# Antibody loops against a fungal NB-ARC and TPR domain protein

The target is an NB-ARC and TPR domain protein from Leotiomyceta, and the sequence used may be just one domain of it: MAEAEAMYRRALEGYEKAWGPEHTSTLNTINNLGSLYSSQGKMAEAEAMYRRALEGYEKAQDGRSGSHVSTGVGRL

The starting binder is an antibody Fv with heavy (HC) and light (LC) variable domains: VH: QVQLQQSGAELVRPGTSVKMSCKAAGYTFTSNYMGWIKQRPGHGLEWIGDINPGNGDTNYNEKFKVKATLTADTSSVTAYMQLSSLTSEDSAIYYCTRRRGYRAVYWGQGTLVTVSA VL: DIVMTQSPSSLAMSVGQKVTLSCKSSQSLLLFPNSPDALAWYQQKPGQSPKMLVYFTHLRESGVPDRFIGSGSGTDFTLTISSVQAEDLADYFCQQHYTGPLTFGAGTKLELK

Computed backbone of the complex, before any changes:
């Protein structure tokens, strides 16, 4: 649990610096942190991560011309 | 304070066209798609299409592709929808909505269109 | 297109009762592994525009009372009103926000006895 959180936080820092807050790897890592917090009963932290992941996904979608069809994670 | 102010009710004859407006305030008009949704009693909510005011890109529900034409004017901060070849099936309340992704987050007050012989 | 099916079409309840509204999607709405599903609920009071209550299955919009509880996964979703209030008289719509085109359920009309 503590090792998993540390791993996700290091990955998040790296992906965000390298690719920005809207890249697929960044969003997946944020969502994995959300799931980890949920499993720990940290519901406020989990919701914050889920909102952040969705907002990044939606901002990426809103910036794409003609791309309204999605099949999930691979589209980010 | 996002606000979407729609034009007033329309009473129109079959076979004609109508153009309605949606004036936006409280956000950057070009930053989000403006969507349009039809509501009739017993038919729920139907997405008509949307427009990106920043670049003019449009996406239409295939059902409405011939019926509806979406435009936007950034200088007046206004989105428009024109409905053509009106029939009684077009009598409805039409909403504009500011999208965030595929969510309809903010809604105008609606424009009632009545098509009457 | 993703088809959204709501049930019941209408129901009548007394103030203080628990209400559960059902919504089913024709396919998965999962955006990310282990994420909430891309499902929103809207409330439309008589004479008003729809208002989003819940998105991403269970996240409440700002100002939405905590008696409105979204849940579900896969293709089966619910909106629960834990203790119905007089002001909850409205139509309720689910909507998938997974992909375009945007699609809505046909709605559930909530009436108060």
């Amino acid at each position: 649990m503590a090792e998993a959180e540390a791993m996700y936080r290091r990955a998040l820092e790296g992906y965000e610096k390298a690719w920005g807050p809207e890249h697929t790897s960044t969003l997946n890592t944020i969502n994995n942190l959300g799931s980890l917090y949920s499993s720990q009963g940290k519901m406020a932290e989990a919701e914050a991560m889920y909102r952040r992941a969705l907002e990044g996904y939606e901002k990426a979608q809103d910036g794409r011309s003609g791309s309204h069809v999605s099949t999930g994670v691979g589209r980010l | 304070q996002v606000q979407l102010q729609q034009s007033g009710a329309e009473l129109v004859r079959p076979g004609t066209s109508v153009k309605m407006s949606c004036k936006a305030a409280g956000y950057t008009f070009t930053s989000n798609y403006m969507g349009w949704i039809k509501q009739r009693p017993g038919h729920g909510l139907e997405w008509i299409g949307d427009i990106n005011p920043g670049n003019g890109d449009t996406n239409y529900n295939e059902k409405f592709k011939v019926k509806a034409t979406l435009t936007a004017d950034t200088s007046s901060v206004t989105a428009y929808m024109q409905l053509s070849s009106l029939t009684s099936e077009d009598s409805a309340i039409y909403y504009c909505t500011r999208r965030r992704g595929y969510r309809a987050v903010y809604w105008g007050q609606g424009t009632l269109v009545t098509v009457s012989a | 297109d993703i088809v959204m099916t709501q049930s019941p079409s209408s129901l009548a309840m007394s103030v203080g009762q628990k209400v559960t509204l059902s919504c089913k999607s024709s396919q998965s709405l999962l955006l990310f592994p282990n994420s909430p599903d891309a499902l929103a609920w809207y409330q439309q009071k008589p004479g008003q525009s729809p208002k989003m209550l819940v998105y991403f299955t269970h996240l409440r919009e700002s100002g939405v009372p905590d008696r409105f509880i979204g849940s579900g996964s896969g293709t089966d979703f619910t909106l629960t009103i834990s203790s119905v209030q007089a002001e909850d008289l409205a139509d309720y719509f689910c909507q998938q926000h997974y992909t375009g085109p945007l699609t809505f359920g046909a709605g559930t009309k909530l009436e108060l006895k």

Numbering is sequential along each chain, and residues without an HC or LC label belong to the target. All structures and all changes in binding described here are computational predictions, unconfirmed by measurement.

The site lies mainly on the target's helices. At the start, the light chain covers a largely hydrophobic patch formed by Tyr50, Leu54 and Tyr57 and reaches across to Leu27 and Asn31. The heavy chain meets the polar residues Glu58, Gln61 and Asp62 and the stretch just beyond them. Each candidate is built on the best design so far, called the working design, and compared with it.

## CDR-H3 and the surrounding loops

The first candidate, HC Arg99→Gln, underperforms the starting design in silico. This CDR-H3 arginine only grazes Asp62, yet with glutamine in its place the complex cannot be modelled with confidence. Losing a long, positive side chain beside an acidic patch may matter, but there is no reliable structure from which to judge.

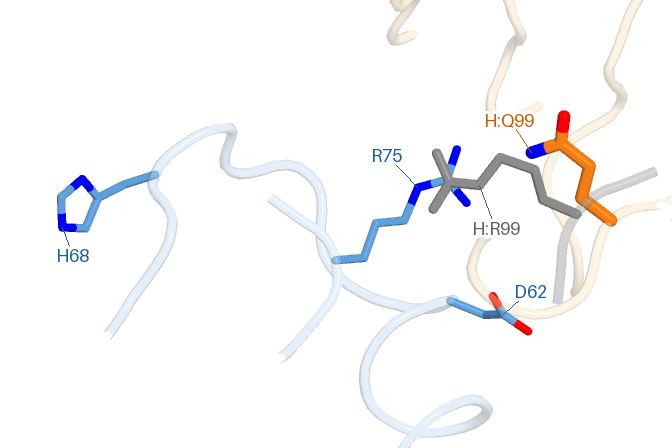
HC Arg99→Gln near target Asp62, His68 and Arg75, with the old side chain in gray, the new one in orange and target residues in blue. Throughout, dashed lines are the polar contacts of just the one model drawn; the text goes by what most predictions agree on, which may be fewer bonds.

The pair HC Asn52→Tyr/LC Asp37→Gly outperforms the start in silico and becomes the working design. Neither position, in CDR-H2 and CDR-L1 respectively, holds a steady contact with the target before or after. Elsewhere, LC Phe32 gains packing against Asn28, while HC Arg100 loses its packing against Glu58. The benefit seems indirect, and this candidate alone cannot assign it to either edit.

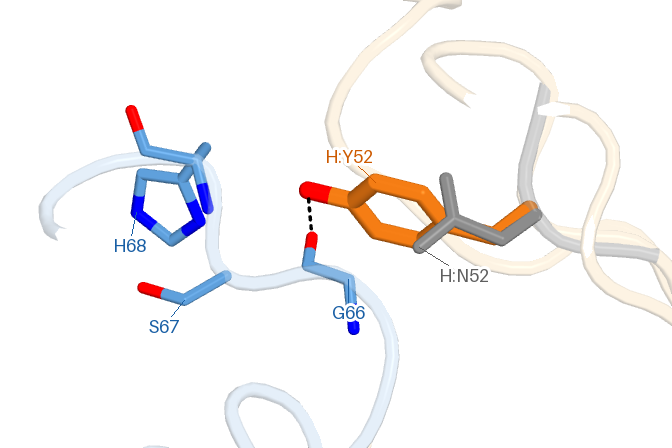
HC Asn52→Tyr near target Gly66, Ser67 and His68, with the old binder laid onto the new pose.

With HC Ala104→Pro, the design underperforms in silico. Neither residue engages the target, so contacts offer no explanation. Proline restricts the backbone and removes an amide hydrogen, which may disturb the shape of CDR-H3.

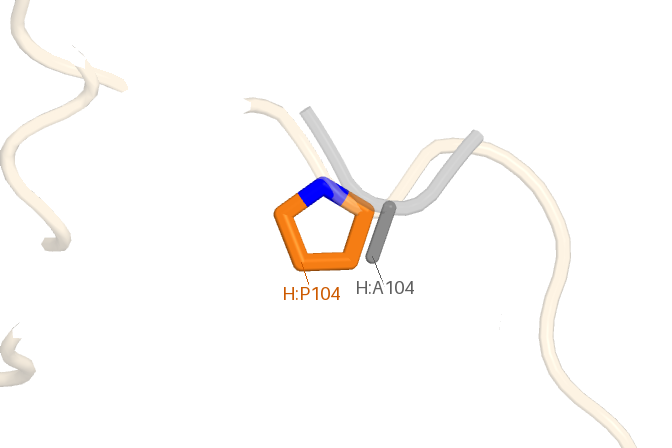
HC Ala104→Pro, with no target residue close enough to be drawn.

## CDR-L1 and the heavy-chain periphery

LC Pro33→Lys performs about as well as the working design in silico and is not adopted. Both residues hydrogen-bond to Asn31 through their backbone, an interaction that can survive a very different side chain.

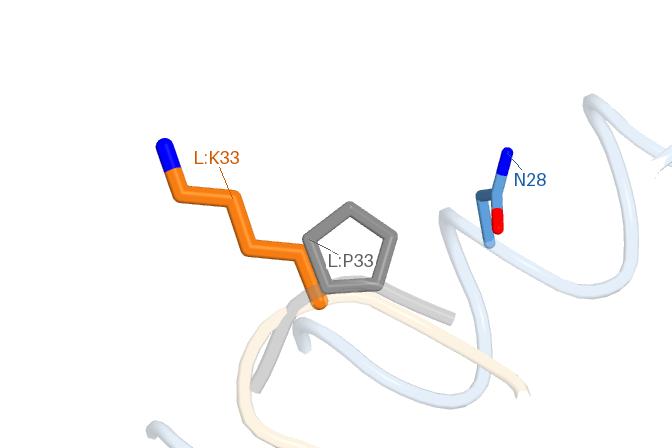
LC Pro33→Lys beside target Asn28.

HC Asp57→Thr likewise leaves predicted binding essentially unchanged. Aspartate and threonine each only brush Ser65 and Gly66 from CDR-H2, so the charge appears to matter little. HC Tyr33 picks up a hydrogen bond to the Gly66 backbone, without any evident benefit, and the edit is set aside.

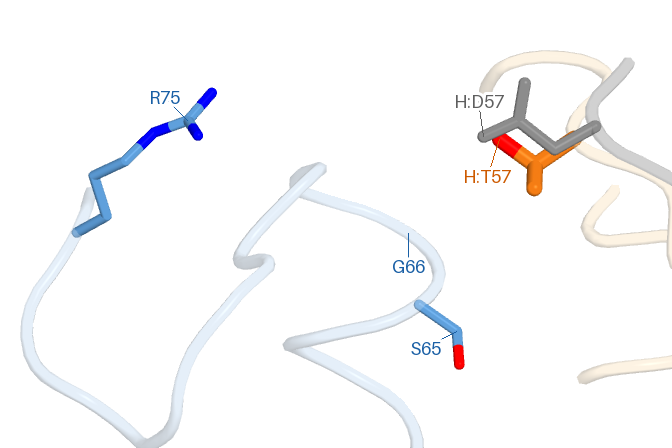
HC Asp57→Thr with target Ser65, Gly66 and Arg75.

For HC Ser31→Glu, the computed outcome is another tie, and serine stays. This CDR-H1 position makes no lasting contact in either form, so the added carboxylate has no steady partner on the target.

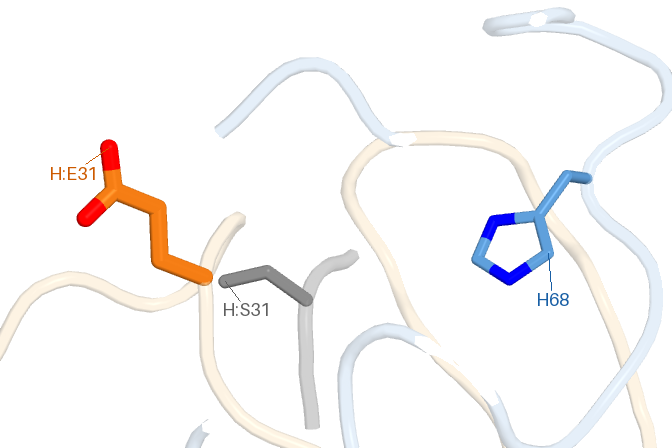
HC Ser31→Glu near target His68.

The candidate HC Arg100→Thr/LC Phe32→Trp underperforms in silico. Threonine keeps the arginine's faint contact with Glu58 but not the one with Asp62. Tryptophan packs against Leu27, Asn28, Asn31 and Tyr57, as phenylalanine does, and also reaches Ala53. The backbone hydrogen bond to Asn31 passes from LC Pro33 to LC Asn34. Meanwhile, Asp62 loses both the packing of HC Tyr33 and the backbone hydrogen bond from HC Gly101. A looser hold on Asp62 could explain the result, although the two edits cannot be separated.

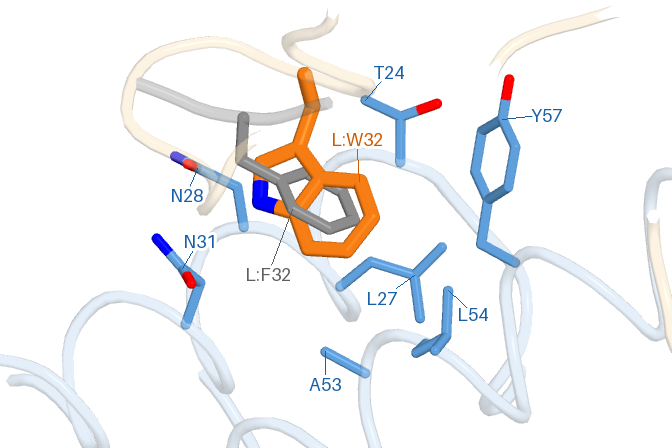
LC Phe32→Trp among target Thr24, Leu27, Asn28, Asn31, Ala53, Leu54 and Tyr57.

The reversion HC Tyr52→Asn matches the working design in silico, so tyrosine remains. Again, neither residue makes a steady contact. Because this candidate retains LC Gly37, it suggests that LC Asp37→Gly supplied the earlier gain, perhaps by letting CDR-L1 adopt a more suitable backbone shape.

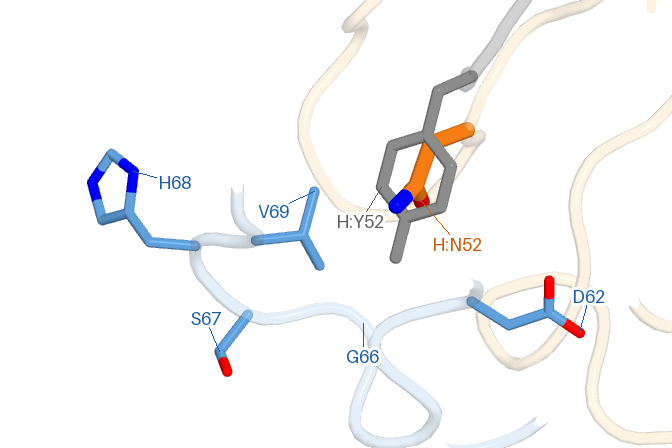
HC Tyr52→Asn near target Asp62, Gly66, Ser67, His68 and Val69.

## The light chain against the helices

LC His58→Leu outperforms the working design in silico and is carried forward. The CDR-L2 histidine packs against Tyr50; leucine keeps that contact and, in this model, extends to Glu47. A nonpolar side chain plausibly suits the tyrosine ring and the hydrocarbon part of the glutamate better than an imidazole, whose nitrogens need hydrogen-bond partners when shielded from water.

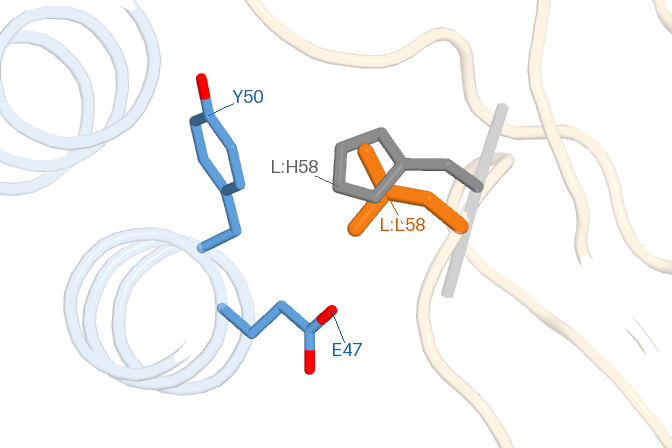
LC His58→Leu against target Glu47 and Tyr50.

Next, LC Phe32→Gly outperforms in silico and joins the working design. Phenylalanine packs against Leu27, Asn28, Asn31, Ala53 and Tyr57, whereas glycine only skims Asn28, Asn31, Tyr57 and Leu76. Its neighbours change partners as well. LC Pro33 trades its backbone hydrogen bond to Asn31 for packing against Asn28, and LC Asn34 trades a backbone hydrogen bond to Ser35 for a hydrogen bond to Asn32. The likely reading is that a small, flexible residue lets CDR-L1 settle against this asparagine-rich helix, and that this fit is worth more than the ring's own contacts.

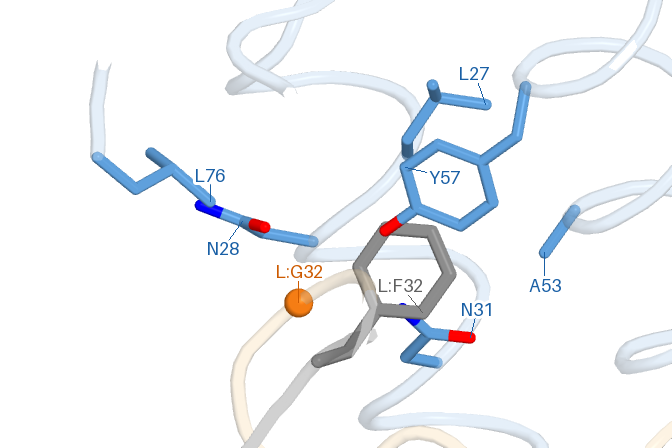
LC Phe32→Gly among target Leu27, Asn28, Asn31, Ala53, Tyr57 and Leu76.

In this new setting, LC Pro33→Lys makes no clear difference in silico and is not kept. Lysine gives up the proline's packing against Asn28 and finds no replacement, while HC Arg100 regains packing against Glu58. The proline's contact therefore appears dispensable.

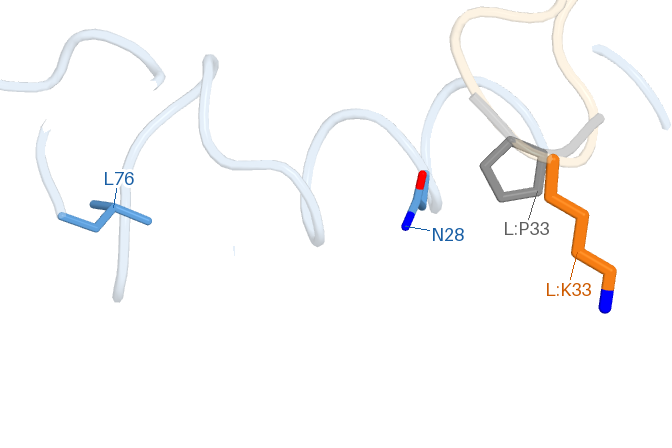
LC Pro33→Lys near target Asn28 and Leu76.

LC His97→Asp underperforms by a wide margin in silico. The CDR-L3 histidine packs against Leu54, but the aspartate instead forms a backbone-to-backbone hydrogen bond with Val73, and the pose shifts. Asp62 loses its backbone hydrogen bond from HC Gly101 and the salt bridge that HC Arg99 now makes in the working design. A short, charged side chain is probably a poor cover for leucine, and the disruption extends to the heavy chain.

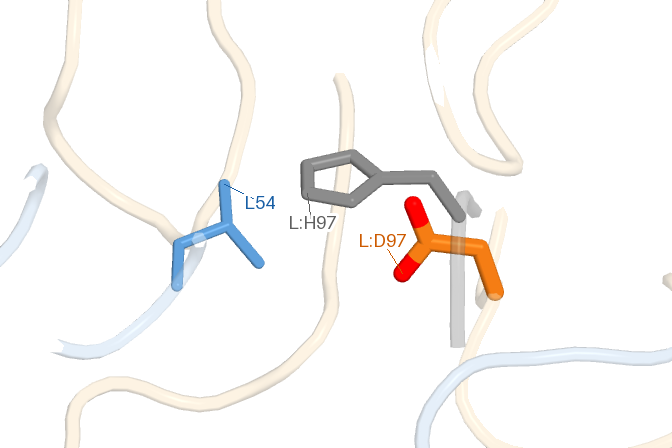
LC His97→Asp beside target Leu54.

A large drop in predicted binding also follows LC Pro36→Gly. Proline packs against Tyr50, and glycine makes no steady contact. Proline rings sit well against aromatic faces and also stiffen loops, so this edit may remove both a contact and a restraint on CDR-L1. Glycine's benefit evidently depends on its place in the loop.

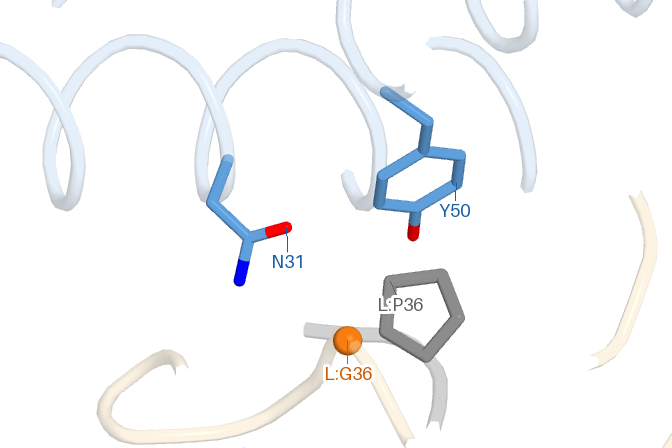
LC Pro36→Gly near target Asn31 and Tyr50.

## Loops facing the acidic and asparagine patches

Reversing a charge in CDR-H3, HC Arg100→Glu underperforms in silico. The arginine has only marginal contact with Glu58 and Asp62, but the glutamate brings a negative charge close to Glu58. Repulsion is the probable cause, since charges interact even where side chains hardly meet.

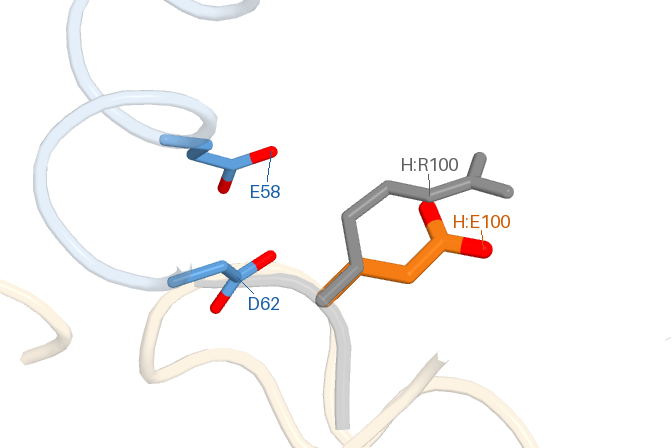
HC Arg100→Glu facing target Glu58 and Asp62.

The combination LC Gly32→Tyr/LC Leu58→Ile also underperforms the working design in silico. Isoleucine packs against Tyr50, as leucine does. Tyrosine packs against Asn28, but LC Pro33 loses its contact there and LC Asn34 loses its hydrogen bond to Asn32. These changes point toward renewed bulk at LC position 32, though a cost from isoleucine cannot be excluded.

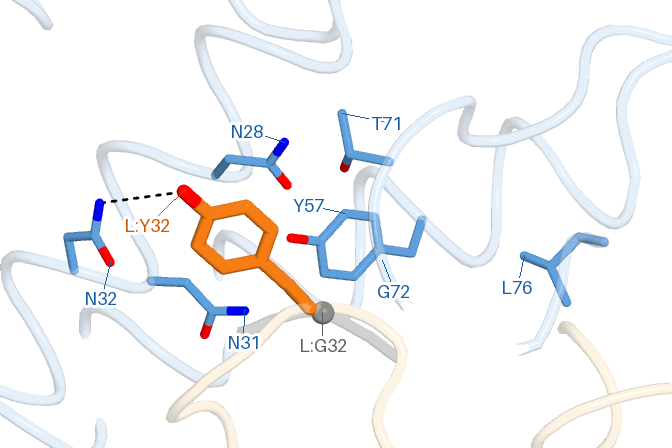
LC Gly32→Tyr among target Asn28, Asn31, Asn32, Tyr57, Thr71, Gly72 and Leu76.

HC Asn32→Ser/LC Pro33→Lys is level with the working design in silico, and neither edit is retained. The CDR-H1 position has no steady contact as asparagine or as serine. The lysine again forgoes packing against Asn28 at no apparent cost.

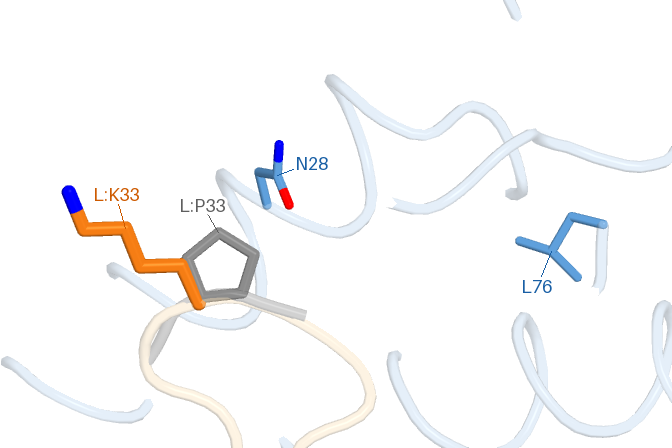
LC Pro33→Lys with target Asn28 and Leu76.

With HC Arg99→Tyr, predicted binding stays about the same, so arginine is kept. The salt bridge to Asp62 disappears, and tyrosine makes only glancing contact with Arg64. HC Tyr33 gains packing against Arg64 and Ser65, and HC Tyr102 against Arg64, while LC His97 loses its packing against Leu54. The new contacts may offset the losses. Positive charge is thus not essential here, and the poor showing of glutamine, albeit in an earlier design, may reflect a need for a large side chain.

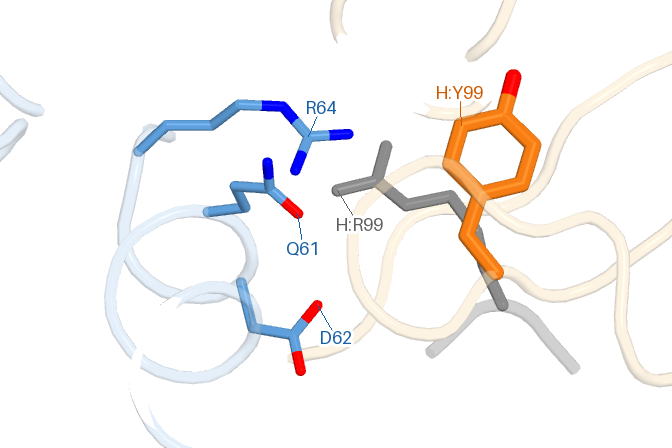
HC Arg99→Tyr near target Gln61, Asp62 and Arg64.

LC Gly32→Leu underperforms severely in silico. Leucine packs against Asn31 and Tyr57, which glycine only skims. As with tyrosine, however, LC Pro33 loses Asn28 and LC Asn34 loses Asn32, and here the salt bridge from HC Arg99 to Asp62 also breaks. This single edit supports the inference that bulk at this position obstructs the preferred fit of the loop.

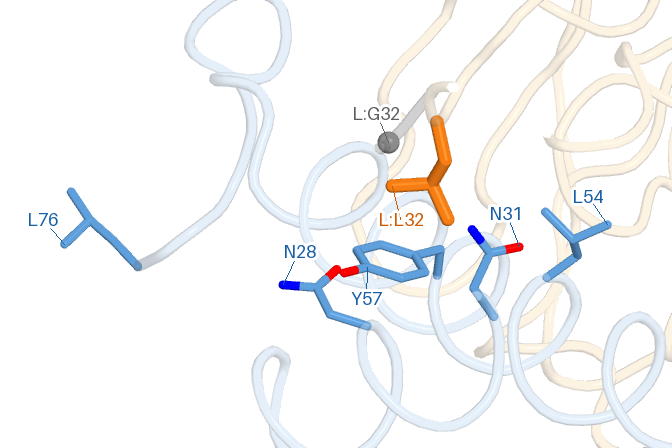
LC Gly32→Leu among target Asn28, Asn31, Leu54, Tyr57 and Leu76.

## What the target wants from a binder

The best design overall carries HC Asn52→Tyr/LC Phe32→Gly/LC Asp37→Gly/LC His58→Leu. It far outperforms the start in silico, although its interface is predicted with only moderate confidence.

Its sequences are: VH: QVQLQQSGAELVRPGTSVKMSCKAAGYTFTSNYMGWIKQRPGHGLEWIGDIYPGNGDTNYNEKFKVKATLTADTSSVTAYMQLSSLTSEDSAIYYCTRRRGYRAVYWGQGTLVTVSA VL: DIVMTQSPSSLAMSVGQKVTLSCKSSQSLLLGPNSPGALAWYQQKPGQSPKMLVYFTLLRESGVPDRFIGSGSGTDFTLTISSVQAEDLADYFCQQHYTGPLTFGAGTKLELK

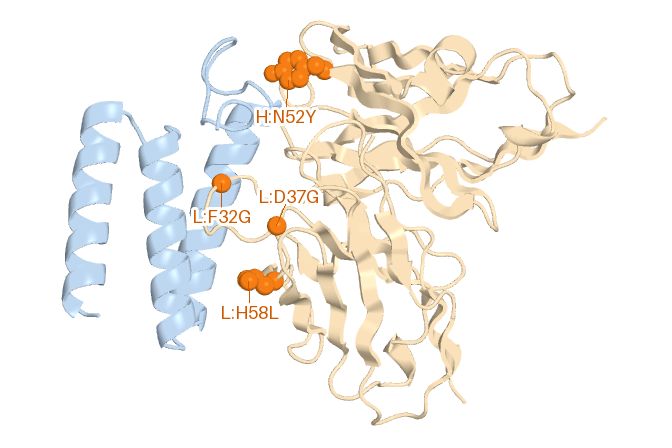
The final complex, with the target in pale blue, the binder in pale orange and the side chains that differ from the start as orange spheres.

On the hydrophobic patch, the predictions favor nonpolar and ring-shaped side chains. LC Pro36, LC Phe56, LC Leu58 and LC Leu59 surround Tyr50. LC Tyr55, LC Phe56 and LC His97 cover Leu54, with LC Tyr55 also hydrogen-bonding to Arg51, while LC Leu31 and LC Phe56 meet Tyr57. Of these binder positions, edits probe only LC 36, 58 and 97, where they support proline, leucine and histidine respectively.

Against Asn28, Asn31 and Asn32, the models favor a CDR-L1 with glycine at LC position 32, and probably at 37, which leaves LC Asn34 hydrogen-bonded to Asn32. At the acidic end, the modelled interface rests on salt bridges from HC Arg103 to Glu58 and from HC Arg99 to Asp62, although tyrosine can replace HC Arg99. HC Tyr33 and the HC Gly101 backbone also hold Asp62, and HC Tyr102 packs against Gln61. The substitutions tried at HC positions 31, 32, 52 and 57 and at LC position 33 appear to matter little.

The predictions argue against bulk at LC position 32, glycine at LC 36, acidic residues at LC 97 and HC 100, glutamine at HC 99 and proline at HC 104. Overall, they favor a binder that covers Tyr50 and Leu54, keeps negative charge away from Glu58, and leaves CDR-L1 room to lie against the target's asparagines.